Researcher: The nanobody covers a largely helical surface of a TrmH family RNA methyltransferase from Sutterellaceae, where nonpolar patches lie among arginines and loops.

The target sequence is: MSRTIIESDANPRMKRWRKLAKEARAVKREGATLIEGIHLAESALENPKIAVDAVLLSEKTATDEALDLAEALMREKNARVYVLADRLYDELAPVEHGVGIMCEMPVPKTDALDFGSADVLYLDGIQDAGNAGTLIRTAVAAGFRTIAASPGTAQLWAPKVLRAGMGAHFGARIFEGVTPEAFRGAFKGQILAADARGGENLFTAPMATDGPVAWIMGAEGPGVSDAALAVADARRLIPIEAACESLNVGAAAAVCLFETRRRRMI

The starting nanobody is: QWQLVESGGGLVQAGGSLRLSCTASGFKSDDVIWGWYRQTAGNEREWVAFISDGDATVYADSVKGRFTISRDNAKNTVYLQMNSLKPEDTAVYYCAALDLDLLEFSWGQGTPVTVSS

The two are predicted to dock like this:
Amino acid sequence: MSRTIIESDANPRMKRWRKLAKEARAVKREGATLIEGIHLAESALENPKIAVDAVLLSEKTATDEALDLAEALMREKNARVYVLADRLYDELAPVEHGVGIMCEMPVPKTDALDFGSADVLYLDGIQDAGNAGTLIRTAVAAGFRTIAASPGTAQLWAPKVLRAGMGAHFGARIFEGVTPEAFRGAFKGQILAADARGGENLFTAPMATDGPVAWIMGAEGPGVSDAALAVADARRLIPIEAACESLNVGAAAAVCLFETRRRRMI
Amino acid sequence: QWQLVESGGGLVQAGGSLRLSCTASGFKSDDVIWGWYRQTAGNEREWVAFISDGDATVYADSVKGRFTISRDNAKNTVYLQMNSLKPEDTAVYYCAALDLDLLEFSWGQGTPVTVSS
């Protein structure tokens, strides 16, 4: 396997990767991101729509599995392989005891705000990377493979969100920077907001079954914004017992999306 | 992928109790959301209860105070304790599981419950 060795902090590629690893704004500016570990690298390899531009290996700690995967990525994706001194690799890696492989990939582009007839999960102001990734995982598991996100939501292609998403990003169409008003204008179905304080009971209230459905999920603190509520057709709550126990946003999304899927069982 | 098998259904007189079990075979995971649903002939499947990966429980109004959902992660099993049963509780009961680590969702085969008056 042909490899380029990186040993210097001053290397221009190293400077760029450092920004991608640490700065969500760099991901947006460059249209590129980093993924870490065997699972994400395999998910990218297996998806013909996902490009991989570079593979970054830790010189002394990359496992045999990581090396085999790097060779497959070079062969199948035409990725360039770089071997980094362990100290440089460790600057980029999100974990201390990883398997010694990362990849650089371009962020997939979506040219037009066009949802077709797809169900959509709309992320309203979700700033926590763990929550954002969990919500994407949950949506894809429930068959909601189109994700739209408000301008105030975290950069969904940031390495931290990708790690939390566990490969689900690669099975989804993701639209960022979509205001509630733009979302309403582009989406041609029923929009439901998950709202613990103002909605009808999720399990008993009617739901459209003859067209696409969108769910708006808000941040755990402030919940769904007023702007997003203004474009929703209805609000739904999960009728949990006692106020001192609540569902995290990932679990709440799972319940909402799963109930939608249940109602469509034909 | 998981396979879910319900058990514990049967015939019981009104006012009686039953305990349903649902065991997942194949994988074990602690990050699972479990649900129970029921279905009467000619009707859509109706939600009954669920339990989150953090043990938060939620119940349909029609069963609150009578039914209790619980789980045993060591046995990869969810339970539905059904007390003070009414003829209206007659249905086929289905468990459901969403594994948040594996992104997999499964239904059980169903276990029939008949409550006689």
């Amino acid at each position: 396997m042909s490899r380029t060795i990186i040993e210097s902090d001053a290397n221009p590629r190293m400077k760029r990767w450092r920004k991608l690893a640490k700065e969500a704004r760099a991901v947006k500016r460059e249209g590129a991101t980093l993924i870490e570990g065997i699972h994400l690298a395999e998910s990218a390899l297996e998806n013909p729509k996902i490009a991989v531009d570079a593979v970054l290996l830790s010189e002394k700690t990359a496992t045999d599995e990581a090396l085999d995967l790097a060779e497959a990525l070079m062969r199948e994706k035409n990725a360039r392989v770089y071997v980094l001194a362990d100290r440089l690799y460790d600057e980029l890696a999100p974990v201390e005891h990883g398997v010694g492989i990362m990849c650089e990939m371009p962020v997939p582009k979506t040219d037009a705000l066009d949802f077709g007839s797809a169900d959509v999960l709309y992320l309203d102001g979700i700033q926590d990377a763990g929550n954002a990734g969990t919500l994407i995982r949950t949506a894809v598991a429930a068959g909601f493979r189109t994700i739209a996100a408000s301008p105030g939501t975290a950069q969904l292609w940031a390495p931290k969100v990708l790690r939390a998403g566990m490969g689900a990003h690669f099975g989804a169409r993701i639209f960022e920077g979509v205001t509630p008003e733009a979302f309403r204008g582009a989406f041609k179905g029923q929009i439901l907001a998950a709202d613990a304080r103002g909605g009808e009971n999720l399990f008993t209230a009617p739901m459209a079954t003859d067209g696409p459905v969108a769910w708006i999920m808000g941040a755990e603190g402030p919940g769904v914004s007023d702007a997003a509520l203004a474009v929703a057709d209805a609000r739904r709550l999960i009728p949990i017992e006692a106020a001192c126990e609540s569902l995290n946003v990932g679990a709440a999304a799972a319940v909402c999306l799963f109930e939608t899927r249940r109602r469509r069982m034909i | 992928q998981w396979q879910l098998v319900e058990s514990g259904g049967g015939l019981v007189q009104a006012g009686g109790s039953l305990r349903l079990s649902c065991t997942a075979s194949g994988f074990k995971s602690d990050d699972v959301i479990w649900g129970w649903y029921r279905q009467t002939a000619g009707n859509e499947r109706e939600w009954v209860a669920f339990i989150s990966d953090g043990d938060a429980t939620v119940y349909a109004d029609s069963v609150k105070g009578r039914f209790t959902i619980s789980r045993d992660n060591a046995k990869n099993t969810v339970y539905l304790q059904m007390n003070s049963l009414k003829p209206e509780d007659t249905a086929v009961y289905y468990c459901a599981a969403l594994d948040l680590d594996l992104l997999e969702f499964s239904w059980g085969q169903g276990t029939p419950v008949t409550v006689s008056s």

Modeller: Every structure and outcome here is a computed prediction, untested by experiment. Numbering is sequential along each chain. Residues we name up to 117 are the nanobody's, and higher numbers are the target's. Each candidate is compared with its parent, the best design so far.

Researcher: In CDR2, Ser52 has no stable contact, while Val58 rests against target Ile238 and Ile240. What do S52T and V58L do?

Modeller: Predicted binding is much stronger, and both replacements enter the parent. Thr52 meets Ala251, and Leu58 reaches Leu247. The added nonpolar bulk probably fits better, though neither replacement can be credited alone.

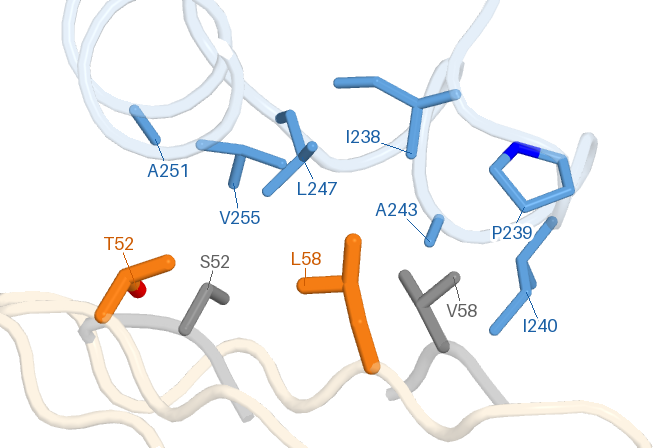
S52T and V58L near Ile238, Leu247 and Ala251, with old side chains gray, new ones orange and target residues blue. These views use one predicted model apiece and draw its polar contacts as dashes; the description keeps to bonds found in a majority of the models.

Researcher: Leu103 in CDR3 lies against Arg137, Val140 and Ala168. How does L103D fare?

Modeller: Computed binding drops sharply, and no reliable placement emerges. Despite the nearby arginine, this site probably favors hydrocarbon over a carboxylate that must shed water.

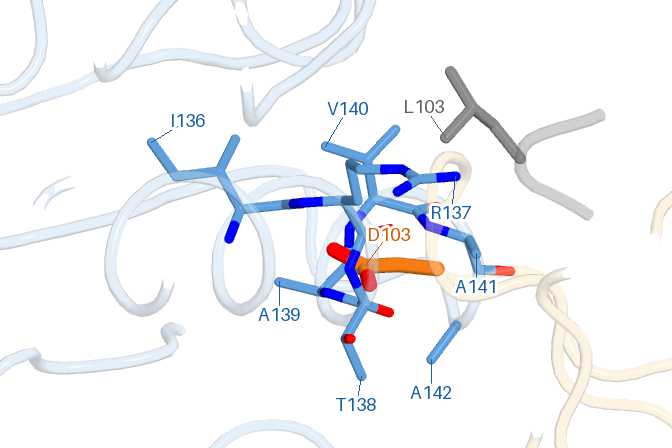
L103D overlaid on the parent's pose, near target Arg137 and Val140.

Researcher: And L103Y at that site, with A97D, where alanine grazes Phe258?

Modeller: Predicted binding is greatly reduced, with no dependable pose. Tyrosine may crowd the site, or aspartate may bury a charge.

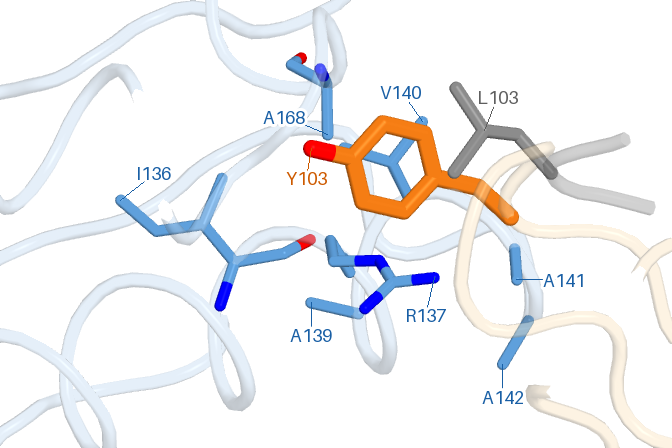
L103Y overlaid on the parent's pose, near target Val140 and Ala168.

Researcher: Consider F50Y, L100T, L103V and E104Y. Phe50 in CDR2 contacts Phe203, Val255 and Phe258. Leu100 touches Thr138 and Arg137, hydrogen bonding to the latter through its backbone, and Glu104 skims Ala141.

Modeller: These are expected to reduce affinity greatly, and the pose is uncertain. Added hydroxyls or shortened leucines could spoil nonpolar contacts, but their effects cannot be separated.

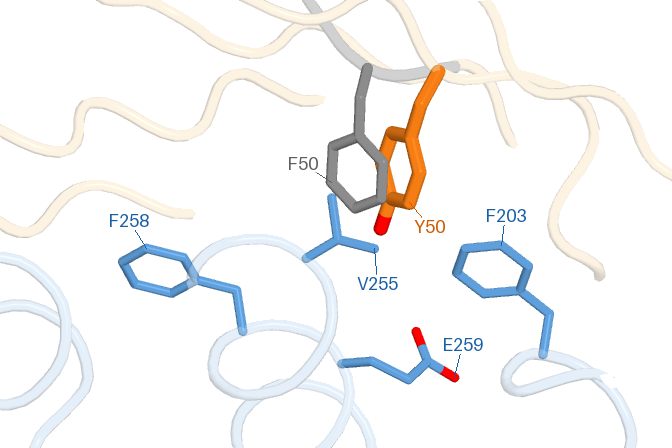
F50Y beside target Phe203, Val255 and Phe258.

Researcher: What about I33L, F50V, Y59P and F105M? Ile33 in CDR1 touches Ala254 and Phe258, and Tyr59 has no regular partner. Phe105 in CDR3 meets Phe258 and Arg261, and shares a backbone hydrogen bond with Ala141.

Modeller: Predicted binding is far weaker, without a trustworthy pose. Losing aromatic rings may leave gaps, and proline could distort the backbone.

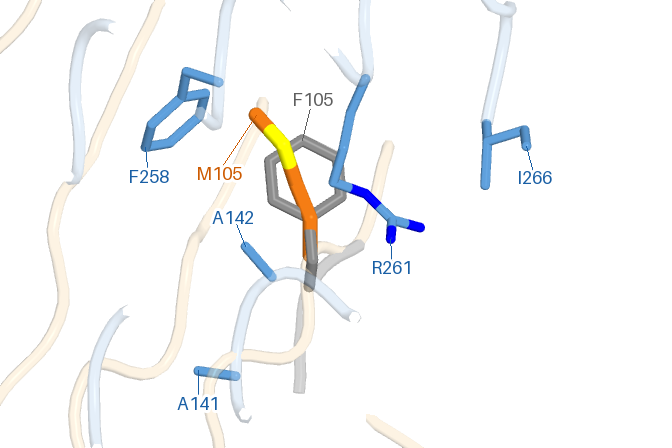
F105M overlaid on the parent's pose, near target Phe258 and Arg261.

Researcher: L100I and L103N replace both leucines touching Arg137. What follows?

Modeller: Computed binding falls steeply, leaving the placement unresolved. Asparagine may be too polar, and isoleucine's branching might disturb the backbone bond.

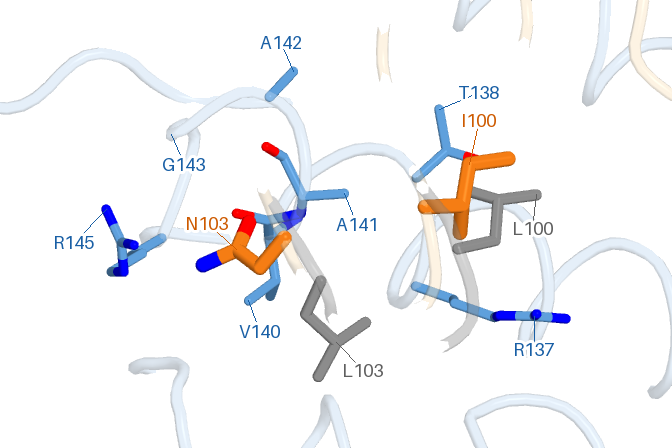
L100I and L103N near target Arg137, Thr138 and Val140.

Researcher: Take T52S and L58I, at the Ala251 and Leu247 contacts, with L103F and F105M, at the Val140 and Phe258 contacts.

Modeller: Predicted binding is reduced. Ser52 only brushes Ala251, while Ile58 adds Ile238 and Ile240, Phe103 adds Ala141 and Gly167, and framework Tyr37 hydrogen bonds to Glu259. Met105 gains Ala142 but loses the backbone bond to Ala141. The new contacts apparently do not repay the losses.

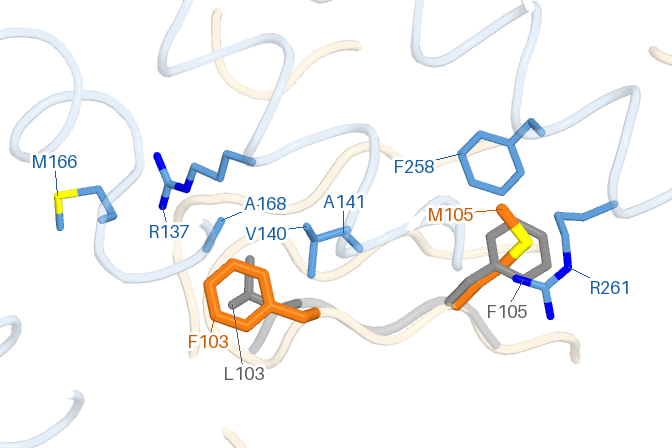
L103F and F105M near target Val140, Ala141 and Phe258.

Researcher: Leu98 in CDR3 sits against Ala141, Ala142, Ala254 and Phe258. Suppose L98Y comes with T52P, L100I and L103Y?

Modeller: Predicted binding is much weaker, and no convincing pose appears. The tyrosines may be too bulky for these helices, although the other replacements could contribute.

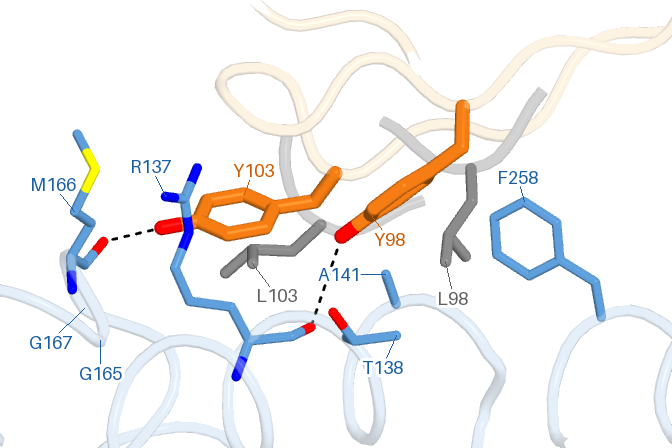
L98Y and L103Y near target Arg137, Ala141 and Phe258.

Researcher: Thr52 touches Ala251, and Ala56 in CDR2 just reaches Ser246 and Leu247. What happens with T52S and A56Q?

Modeller: Computed binding goes up, making this the parent. Gln56 lies along Leu247 and hydrogen bonds to the backbones of Ser246 and Asn248, plus the Asn248 side chain. That plausibly outweighs a lighter touch on Ala251 and lost packing of Arg45 against Arg262 and Leu58 against Leu247.

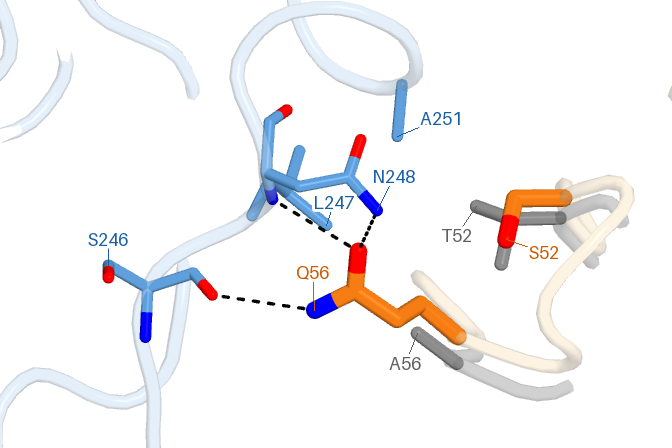
A56Q and T52S near target Ser246, Asn248 and Ala251.

Researcher: Leu103 now also touches Ala141, and Phe105 reaches Ile266. How do L103F and F105M fare by themselves?

Modeller: The pair is expected to reduce affinity. Phe103 trades Arg137 for Gly167, and Met105 loses Ile266 and the Ala141 bond. Framework Trp107 gains Met265 but loses its bond to the Ile266 backbone. CDR3 probably sits less snugly.

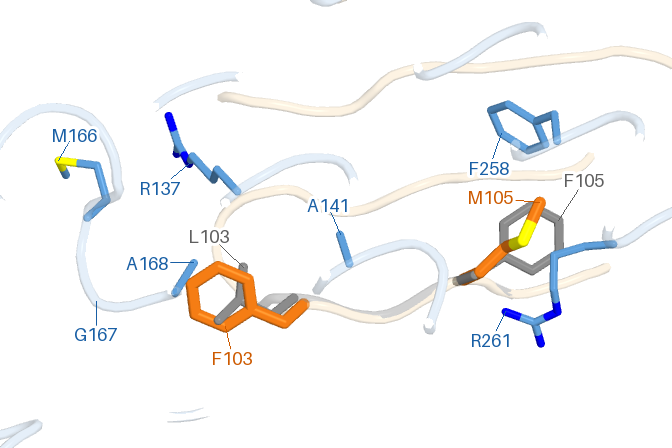
L103F and F105M near target Arg137, Gly167 and Phe258.

Researcher: What of I33L and F105Y, both at Phe258 contacts, with L100V by Arg137 and E104A by Ala141?

Modeller: Computed binding goes down heavily. Without a reliable pose, contacts cannot identify the cause.

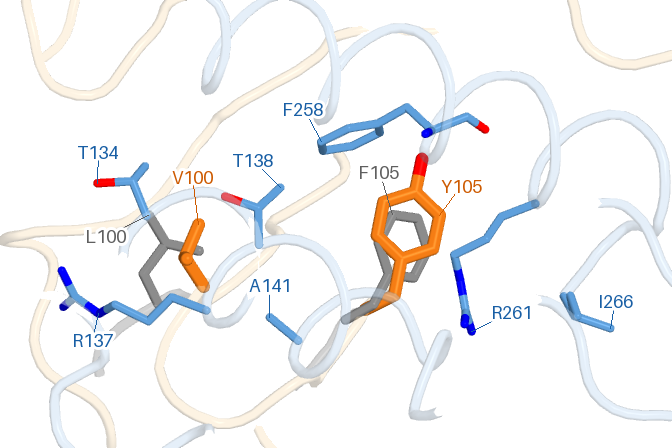
L100V and F105Y overlaid on the parent's pose, near target Arg137 and Phe258.

Researcher: And I33L alone, where isoleucine meets Ala254 and Phe258?

Modeller: Predicted binding is improved, and Leu33 is carried forward. It only grazes Ala251, Ala254 and Phe258, while Phe50 exchanges Phe203 for Ala254. Leucine may let that ring settle better. The earlier losses involving I33L therefore probably arose from the accompanying replacements.

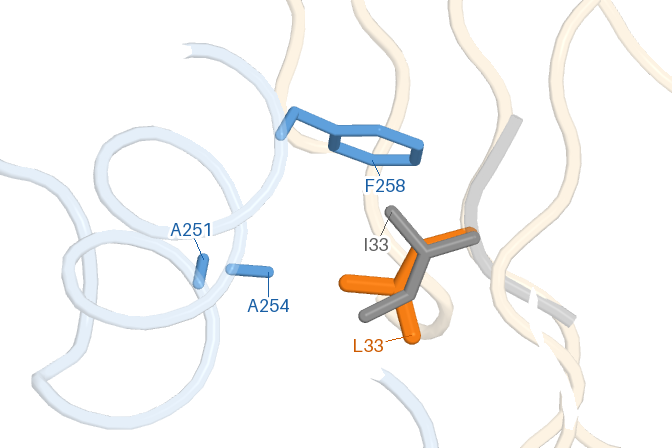
I33L beside target Ala251, Ala254 and Phe258.

Researcher: Asp31 in CDR1 forms a salt bridge with Arg137, Val32 and Gly54 lack steady partners, and Asp99 brushes Ala141. What do D31S, V32I, G54E and D99N give?

Modeller: Predicted binding is stronger, and all four join the parent. Glu54 hydrogen bonds to Asn248, and Leu58 gains Ile238. Ser31 gives up the salt bridge and Ala96 loses Phe258, while contacts at 32 and 99 are unchanged. The Asn248 bond is a plausible contributor, but no candidate isolates it.

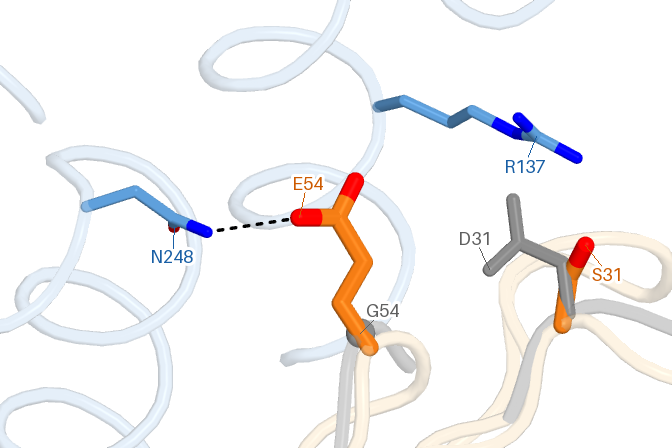
D31S and G54E with target Arg137 and Asn248.

Researcher: Leu58 now contacts Ile238, Ile240 and Val255, and Leu103 retains its site around Val140. How about L58A and L103I?

Modeller: Computed binding goes down, and the pose shifts. Ala58 touches Pro239 and Ile240, while Ile103 leaves Val140 and Ala168 for Thr138 and Phe258. Tyr37 and Phe50 gain contacts, but framework Glu44 and Arg45 lose their bonds to Arg262. The leucines may help keep the nanobody aligned.

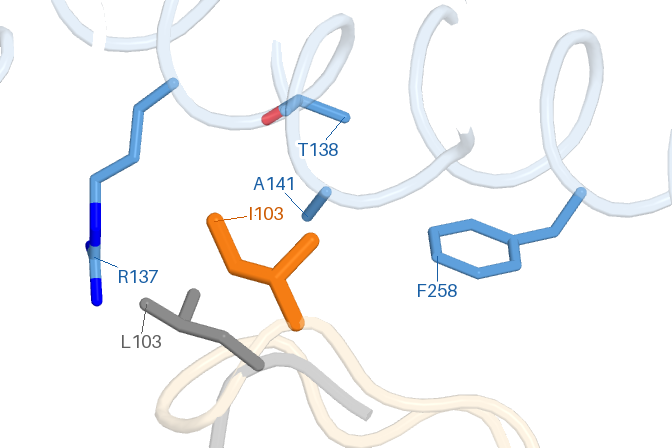
L103I near target Thr138 and Phe258, with the parent overlaid on the new pose.

Researcher: Phe50 covers Ala251, Ala254, Val255 and Phe258. What if F50W accompanies L103V?

Modeller: Predicted binding is greatly reduced. Trp50 loses Ala254, and Val103 loses Arg137 and Ala168, although Ala96 regains Phe258. Valine seems too short, and tryptophan may fit awkwardly.

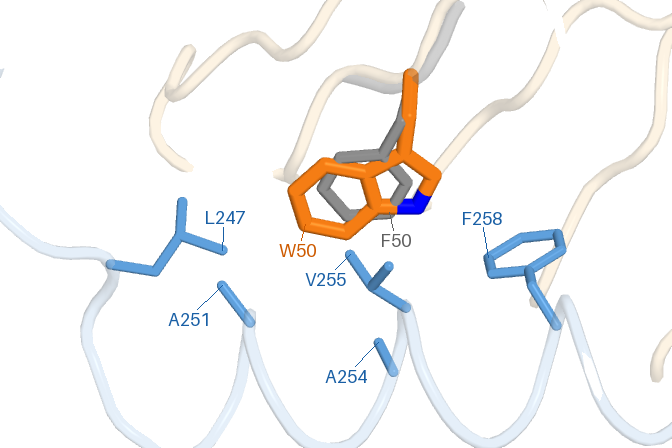
F50W among target Ala251, Ala254, Val255 and Phe258.

Researcher: Gln56 rests on Leu247 and hydrogen bonds to Asn248. What does Q56M do?

Modeller: Predicted binding is weaker. Methionine keeps Leu247 and adds Cys244, but the hydrogen bonds disappear. This single replacement suggests that the amide matters beyond its bulk.

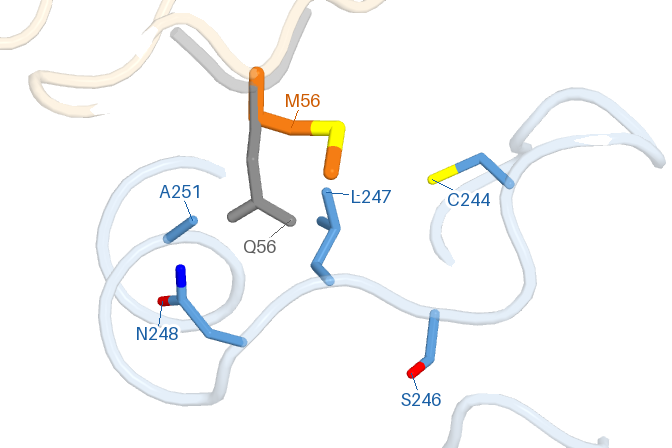
Q56M near target Cys244, Leu247 and Asn248.

Researcher: Asp101 forms a salt bridge with Arg137, while Leu98, Leu103 and Phe105 surround Ala141. What about L98S, D101S, L103I and F105R?

Modeller: They are expected to reduce affinity severely, and no credible placement remains. Likely costs include lost nonpolar surface, the missing salt bridge and a positive charge near Arg261.

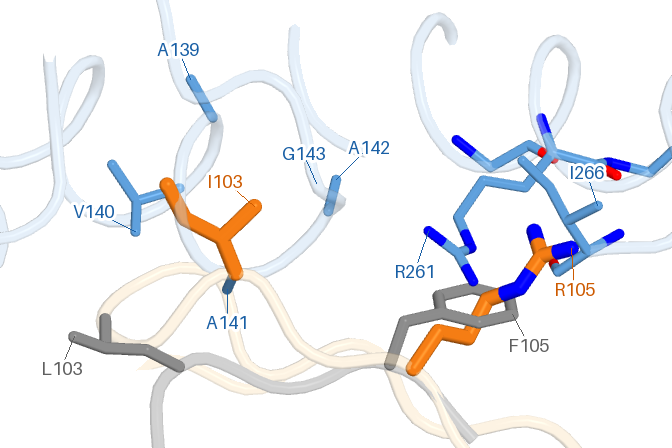
F105R and L103I overlaid on the parent's pose, near target Ala141, Phe258 and Arg261.

Researcher: Which candidate ranks highest overall?

Modeller: The one carrying D31S, V32I, I33L, G54E, A56Q, V58L and D99N, with position 52 back to serine. Its interface is confidently modelled, and predicted binding is far stronger than at the start.

Its sequence is: QWQLVESGGGLVQAGGSLRLSCTASGFKSDSILWGWYRQTAGNEREWVAFISDEDQTLYADSVKGRFTISRDNAKNTVYLQMNSLKPEDTAVYYCAALNLDLLEFSWGQGTPVTVSS

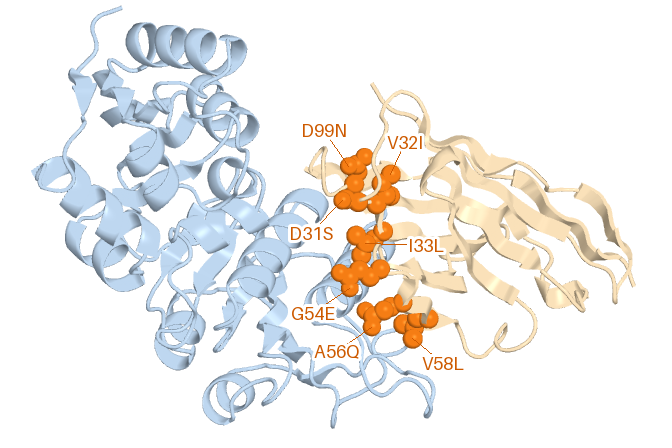
The final complex, with the target pale blue, the nanobody pale orange and side chains differing from the start as orange spheres.

Researcher: What does this target want from a binder?

Modeller: The predictions favor closely fitted nonpolar side chains against its helices: Leu98, Leu100 and Leu103 around Arg137 and Ala141, and Phe50 and Phe105 against Phe258, with leucine over isoleucine at 33. Along the target's loop, they favor Leu58 beside Ile238 and Ile240, and hydrogen bonding to Asn248 from Gln56 and possibly Glu54. Asp101 and Glu44 supply salt bridges to Arg137 and Arg262.

They disfavor aspartate at 103 and losing the amide at 56. Every candidate replacing Leu103, Phe50 or Phe105 has weaker predicted binding, even with similar side chains, although most of that evidence comes from combined replacements.